Interviewer: The target is a Streptomyces tetratricopeptide repeat protein, or possibly one domain of it: MDSTDVERRMAEAATTEEHGRYREAALLYAQLGKDVQARYGRFDPRALDAFEGVARSIRKSATT

The starting nanobody, numbered straight along its chain, is: QVQLVESGGGSVQAGGSLRLSCVASGDTSGISVYGWFRQAPGKEREGVAALLAASRTTYYADSVKGRFTVSLDNAKNTVYLQMNSLKPEDTALYYCAAASAGSGSGSGPGSWDYWGQGTQVTVSA

Predicted starting complex, target first:
């Protein structure tokens, strides 16, 4: 998994979130965050951004 | 641009405590995550703690979990690292870092965008 794959998967998760599919978006963000950590380290900012996407999607699912 | 300035480093005996501060100035509105890193002589720089600016969710290296606490005072644009139960192995130059993010996916991956100059922490046995 290279940086282009990270960008593509982040876009997929964001599109899923934009379409209101919050539980699915949270799963996509979570898997991406874990995969980035495994490849690039625990403190890669992209992983942390993905985990923020998880938290945000969970909050949105609770308010719809 | 964002500038980061660390302070609060020093010398302490094992078992002691220190609190590091990192003042962020400039256009901080785009920062999504703050982090603390450290580098001991002859070793690679390693992540210590991180804090997501929006949710305040925190992350820690296993070696510091339960001993270190990262926090953010938004009103002062200051990130803190409270270091308790310090060990000689914690001796290092400690850096504050910050990264910008977009609105989620496609916001651009990358290394941390902004770094401070570092503050020395020395823990003697």
């Amino acid at each position: 998994m290279d940086s282009t794959d990270v960008e593509r998967r982040m876009a997929e998760a964001a599109t899923t979130e934009e379409h209101g599919r919050y539980r699915e978006a949270a799963l996509l963000y979570a898997q991406l965050g874990k995969d980035v950590q495994a490849r690039y380290g625990r403190f890669d900012p992209r992983a942390l951004d993905a985990f923020e996407g998880v938290a945000r999607s969970i909050r949105k699912s609770a308010t719809t | 641009q964002v500038q980061l300035v660390e302070s609060g480093g020093g010398s302490v005996q094992a078992g002691g405590s220190l609190r590091l501060s990192c003042v962020a100035s400039g256009d901080t509105s785009g920062i999504s995550v703050y982090g603390w890193f450290r580098q001991a002589p002859g070793k690679e720089r390693e992540g210590v703690a991180a804090l997501l600016a929006a949710s305040r969710t925190t992350y820690y290296a296993d070696s510091v979990k339960g001993r270190f606490t990262v926090s953010l005072d938004n009103a002062k644009n200051t990130v803190y690292l409270q270091m308790n139960s310090l060990k000689p192995e914690d001796t290092a130059l400690y850096y504050c870092a910050a990264a910008s993010a977009g609105s989620g996916s496609g916001s651009g991956p990358g290394s941390w965008d902004y770094w401070g100059q570092g503050t020395q922490v020395t823990v003697s046995a």

How does it sit?

Designer: The structures and outcomes here are all computed predictions, not measurements. The nanobody covers a target loop, Arg42 to Asp44, and the following helix. Its framework packs against target Phe43 and forms a salt bridge from Asp62 to target Arg42. CDR1 and CDR2 meet the helix at Leu48, Asp49, Phe51 and Glu52, while CDR3 lies over Pro45. This design is our first template, the best so far.

Interviewer: The first round is Gly106Phe + Trp112Met, in CDR3. Gly106 grazes target Glu7; Trp112 hydrogen-bonds to the backbone of target Phe43 and packs on Pro45 and Leu48. What is the predicted effect?

Designer: Decline, and a large one. No reliable pose emerges. Methionine cannot replace tryptophan's hydrogen bond, but either mutation could be responsible.

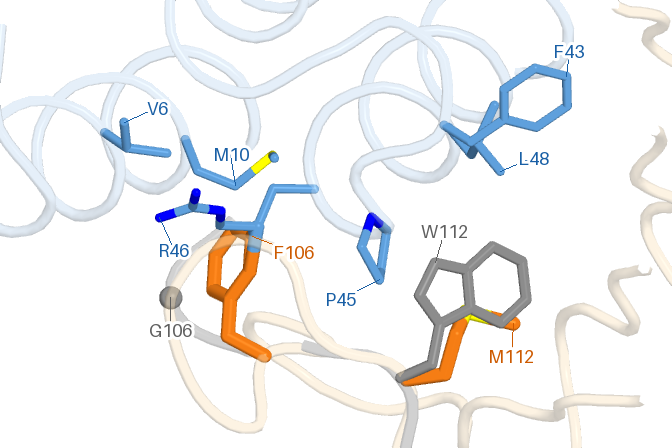
Gly106Phe + Trp112Met near target Phe43, Pro45, Arg46 and Leu48, with old side chains gray, new ones orange and target residues blue. Here and below, any dashes link polar atoms that lie close in one sampled model; a bond that most other predictions lack is treated as absent in the text.

Interviewer: Ser111 in CDR3 only brushes target Pro45. Would Ser111Ala be a step backward?

Designer: No, the prediction is more like standing still. Alanine packs on Pro45, apparently too small a contact to matter.

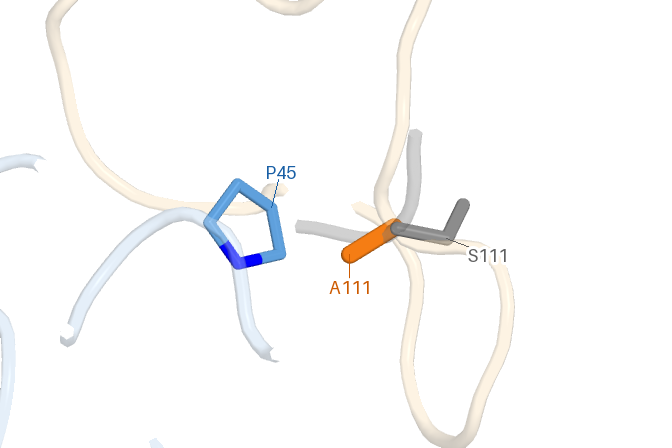
Ser111Ala beside target Pro45.

Interviewer: In CDR2, Ala50 packs on target Phe43, and Leu52 on target Leu48 and Glu52. Is modelled binding enhanced by Ala50Val + Leu52Lys?

Designer: No, diminished, and the pose becomes uncertain. Valine may crowd Phe43, or lysine's charge may sit badly against Leu48.

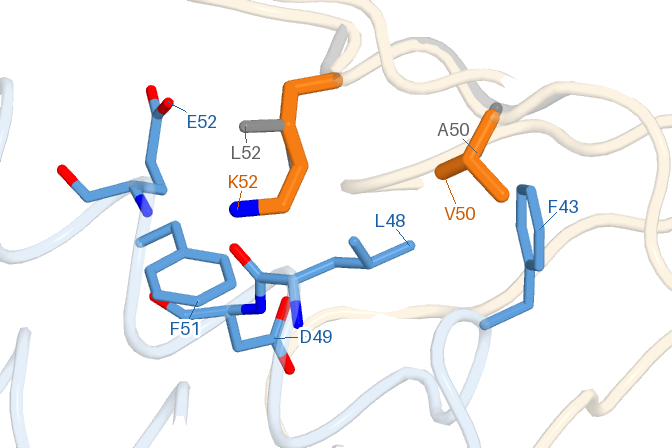
Ala50Val + Leu52Lys laid onto the earlier pose, with target Phe43, Leu48 and Glu52.

Interviewer: Back to Trp112, with its hold on target Phe43, Pro45 and Leu48. Gain, loss or no change from Trp112Tyr?

Designer: A predicted gain, making this the template. Tyrosine gives up Leu48 but keeps the backbone hydrogen bond and Pro45 packing. Binder Val33 and Ser111 now pack on Pro45 too, and Ala61 on Phe43, though Tyr59 loses target Phe51. The smaller ring may let its neighbours settle closer.

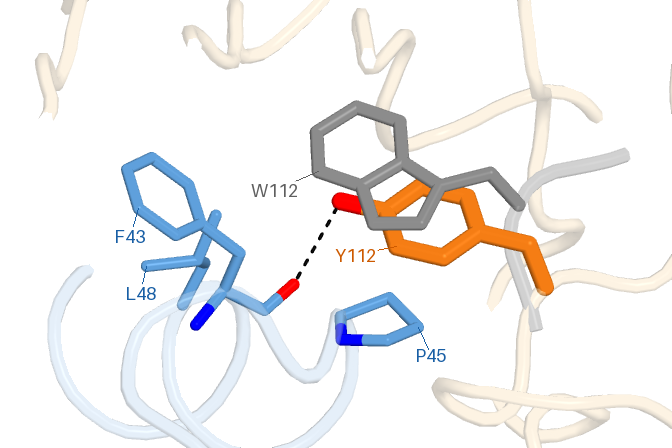
Trp112Tyr with target Phe43, Pro45 and Leu48.

Interviewer: Leu52Glu + Tyr112Leu replaces the leucine on target Leu48 and Glu52, and that new tyrosine. Can it out-bind the template?

Designer: No, it's predicted to fall far short, with no dependable pose. The glutamate would face the target's acidic Asp49 and Glu52, and leucine cannot make tyrosine's hydrogen bond. Either could explain it.

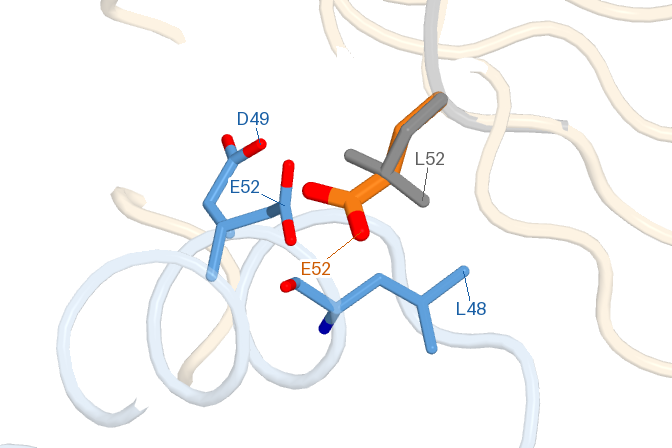
Leu52Glu laid onto the earlier pose, with target Leu48, Asp49 and Glu52.

Interviewer: In this template, Ser111 hydrogen-bonds to target Asp44 and packs on Pro45. Assume Ser111Ala were introduced here. Is binding predicted to drop?

Designer: No, it's predicted to stay level. Alanine packs on target Arg46 instead, so the serine's hydrogen bond seems dispensable.

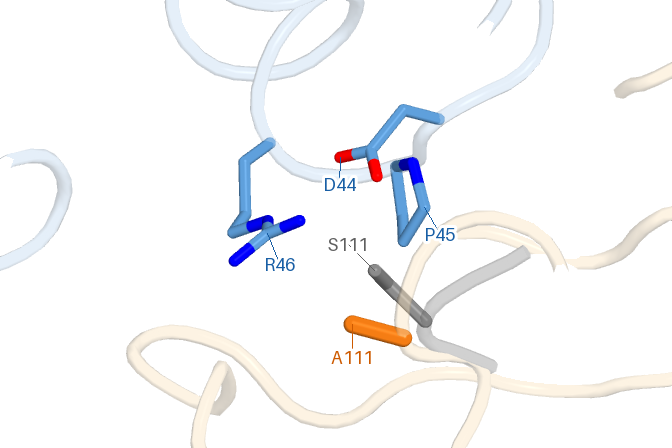
Ser111Ala with target Asp44, Pro45 and Arg46.

Interviewer: Next door, Gly110 lightly touches target Asp44 and Pro45. What is your forecast for the effect of Gly110Asp?

Designer: None. The aspartate finds no lasting partner on the target, which may be why its charge is tolerated.

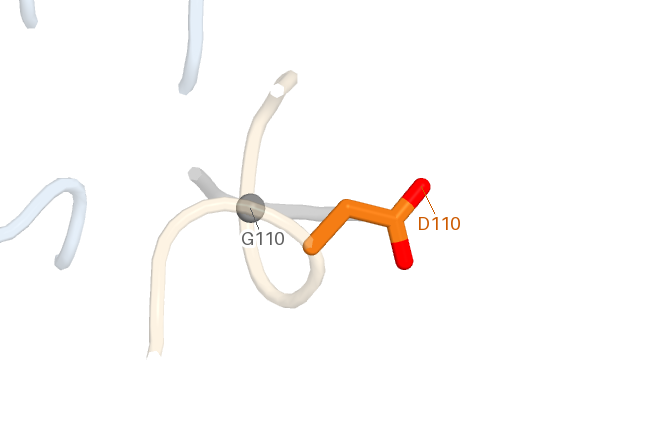
Gly110Asp, with no target residue close enough to draw.

Interviewer: Ser111 still sits against target Asp44 and Pro45. Would Ser111Trp be a step backward?

Designer: Yes, predicted binding worsens sharply, and no convincing pose remains. Since serine and alanine both fit, there is probably no room for so large a ring.

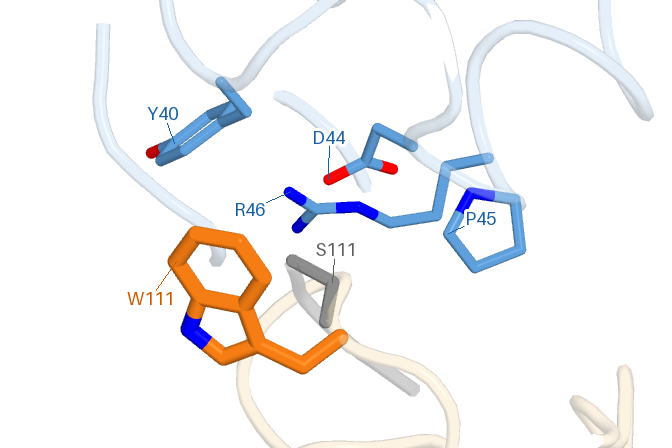
Ser111Trp with target Tyr40, Asp44, Pro45 and Arg46.

Interviewer: Does Leu52Ile, at the leucine resting on target Leu48 and Glu52, enhance computed binding?

Designer: No, it's essentially unaltered. Isoleucine keeps both contacts, though binder Ser111 slips off target Pro45. Similar size and hydrophobicity seem to be enough.

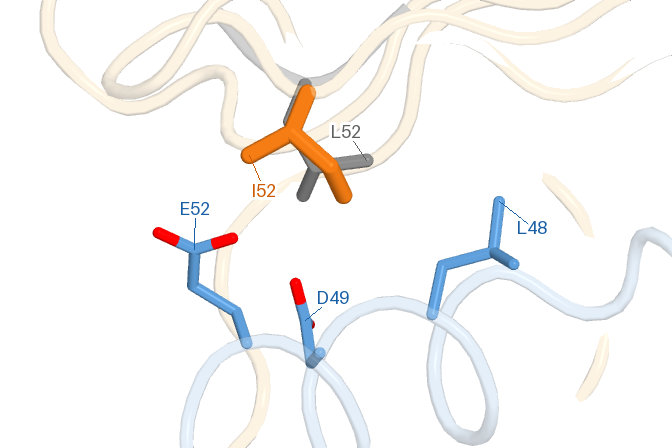
Leu52Ile with target Leu48, Asp49 and Glu52.

Interviewer: Tyr59 in CDR2 packs on target Leu48, and Ala99 in CDR3 on target Pro45. Gain, loss or no change from Tyr59Phe + Ala99His?

Designer: A large predicted gain, and a new template. Phe59 packs on target Phe51 as well as Leu48. His99 keeps Pro45 and adds a hydrogen bond to target Asp49. The backbones of binder Gly106 and Gly108 bond to target Arg46 and Asp44, respectively, while Val33 leaves Pro45. A less polar ring plausibly suits the hydrophobic patch, and a hydrogen-bond donor suits the aspartate, but their shares can't be separated.

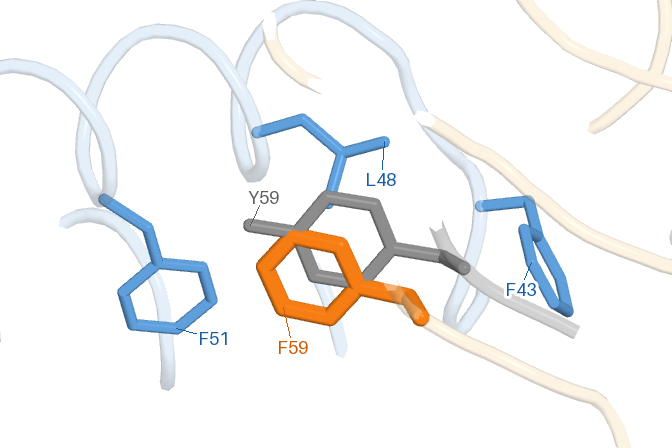
Tyr59Phe with target Phe43, Leu48 and Phe51.

Interviewer: Phe59Tyr + Tyr112Phe moves a hydroxyl between two rings, the first on target Leu48 and Phe51, the second on Pro45 and bonded to the Phe43 backbone. Can it out-bind the template?

Designer: No, it falls far short in the prediction. Both rings keep their packing, and binder Ala54 gains a backbone bond to target Glu52, but Phe112 cannot hydrogen-bond to Phe43. That loss is a likely cause, although the hydroxyl restored at 59 may also cost something.

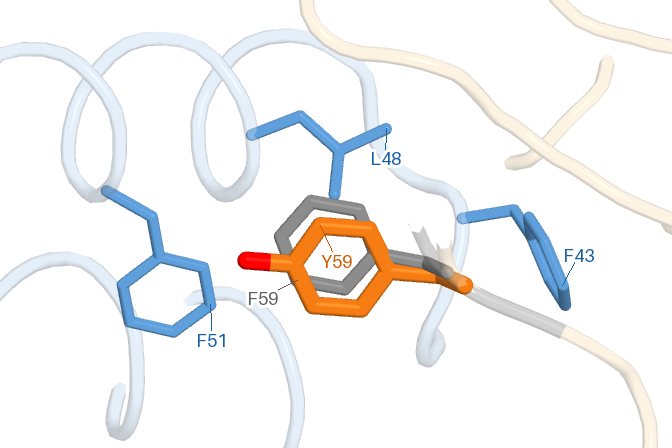
Phe59Tyr with target Phe43, Leu48 and Phe51.

Interviewer: Leu52 still packs on target Leu48 and Glu52, and Gly104 in CDR3 skims target Glu7 and Arg46. With Leu52Phe + Gly104Ser, is binding predicted to drop?

Designer: Yes, steeply. Phe52 keeps leucine's partners and Ser104 packs on and hydrogen-bonds to Glu7. However, binder Ser55 loses its backbone bond to target Glu52, Gly106 its bond to Arg46, and Phe59 its contact with Phe51. The larger ring may displace CDR2, or the serine may reshape CDR3.

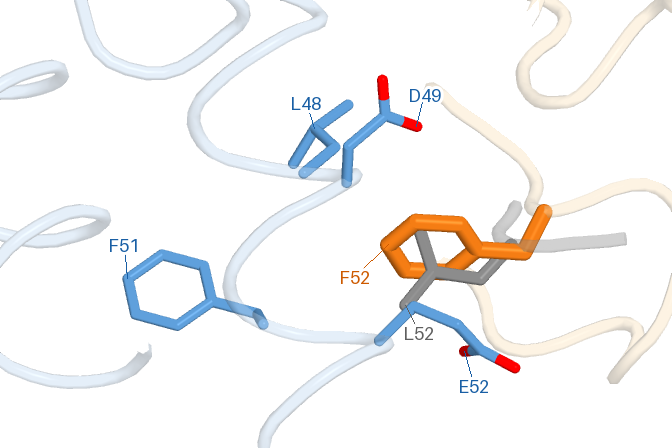
Leu52Phe with target Leu48, Asp49, Phe51 and Glu52.

Interviewer: Thr57 in CDR2 has no persistent target contact, and Gly108 bonds through its backbone to target Asp44. A verdict on the modelled effect of Thr57Ile + Gly108Thr?

Designer: Improvement, so this becomes the template. Ile57 just reaches target Ala55, Thr108 makes no stable contact, and binder Gly106 loses its bond to target Arg46. The contacts don't explain this gain.

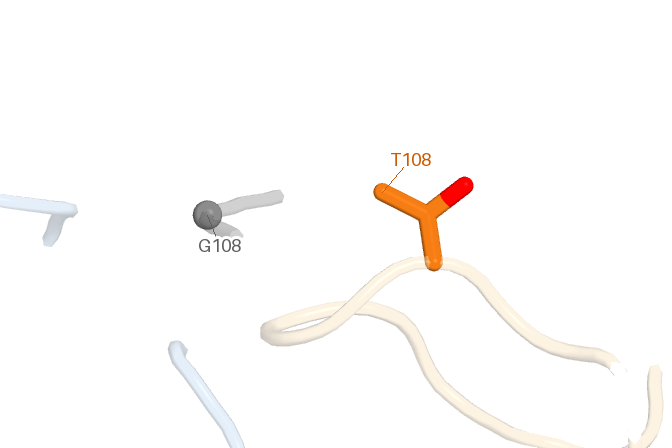
Gly108Thr, with the old binder laid onto the new pose and no target residue close enough to draw.

Interviewer: Gly110 now grazes target Asp44, Pro45 and Arg46. Would Gly110Trp be a step backward?

Designer: Yes, predicted binding worsens. Tryptophan finds no consistent contact. Aspartate was tolerated on an earlier template, so bulk may be disturbing the loop.

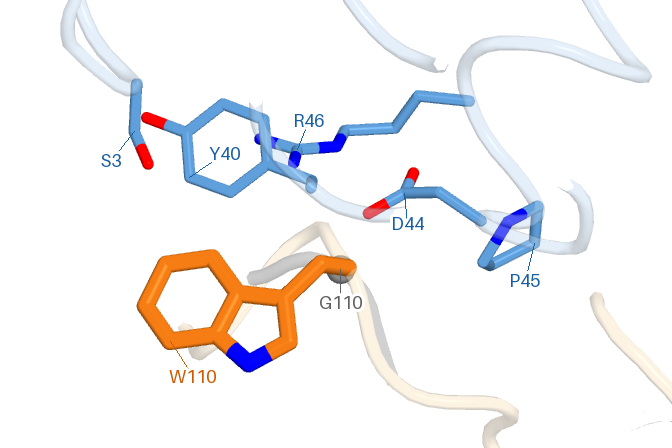
Gly110Trp with target Ser3, Tyr40, Asp44, Pro45 and Arg46.

Interviewer: Ser55 in CDR2 hydrogen-bonds to target Glu52 through both backbone and side chain. Is predicted binding enhanced by Ser55Arg?

Designer: No, diminished. Arginine forms a salt bridge with Glu52 and packs on it and on target Arg56, while binder Pro109 picks up target Tyr40. But serine's hydrogen bonds are gone, and the new positive charge lies near target Arg59. Those costs probably outweigh the salt bridge.

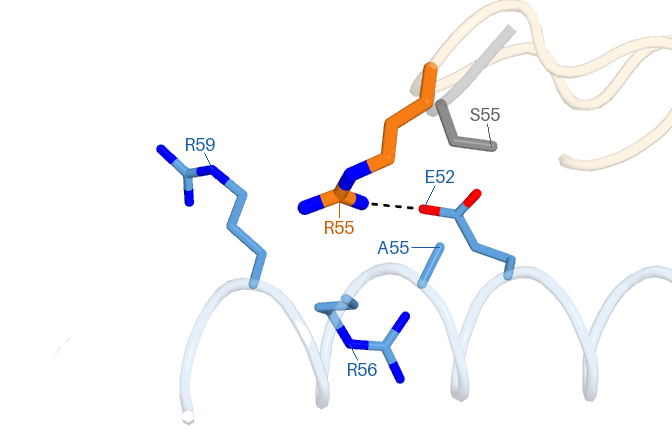
Ser55Arg with target Glu52, Ala55, Arg56 and Arg59.

Interviewer: Ala50 packs on target Phe43; His99 packs on target Pro45 and bonds to Asp49. Gain, loss or no change from Ala50Ile + His99Tyr?

Designer: A large predicted loss. Ile50 touches both Phe43 and Leu48, and Tyr99 packs on Pro45 and Asp49 without the hydrogen bond. Binder Ala54 gains a backbone bond to target Glu52, but Phe59 loses Phe51 and Ala61 loses Phe43. Crowding at 50, the missing bond at 99, or both may be to blame.

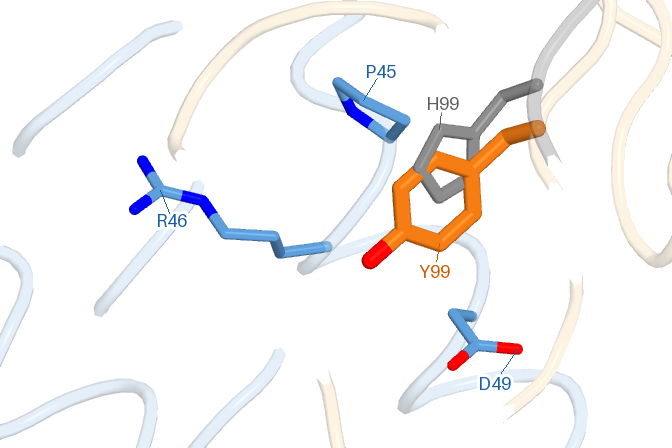
His99Tyr with target Pro45, Arg46 and Asp49.

Interviewer: Which design comes out best overall?

Designer: The one carrying Thr57Ile + Tyr59Phe + Ala99His + Gly108Thr + Trp112Tyr. It has a confidently modelled interface and is predicted to bind far better than the start. Its sequence is: QVQLVESGGGSVQAGGSLRLSCVASGDTSGISVYGWFRQAPGKEREGVAALLAASRITFYADSVKGRFTVSLDNAKNTVYLQMNSLKPEDTALYYCAAHSAGSGSGSTPGSYDYWGQGTQVTVSA

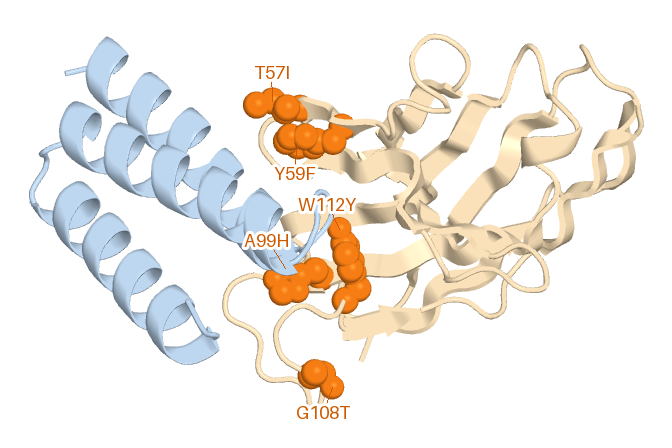
The final complex, with the target pale blue, the binder pale orange and side chains that differ from the start as orange spheres.

Interviewer: What does this target want from a binder?

Designer: The predictions favor close packing around target Phe43, Pro45, Leu48 and Phe51, with well-placed hydrogen bonds alongside. On the binder, that means tyrosine at 112, bonding to the Phe43 backbone, and leucine or isoleucine at 52. Phenylalanine at 59 and histidine at 99 are favored as a pair, one on the hydrophobic patch and the other reaching Asp49. Ile57 and Thr108 also help as a pair, for unclear reasons.

Serine at 55 suits target Glu52 better than arginine does. The remaining support, never mutated here, includes binder Ser32 on target Asp49, Val33 on Leu48, Phe37 and Ala61 on Phe43, and Tyr60 and Asp62 on Arg42.

The predictions disfavor tryptophan at binder positions 110 and 111. They also caution against enlarging Ala50, putting a charge or a ring at 52, or removing the hydrogen-bond donor at 99 or 112, though each of those appears only alongside another mutation.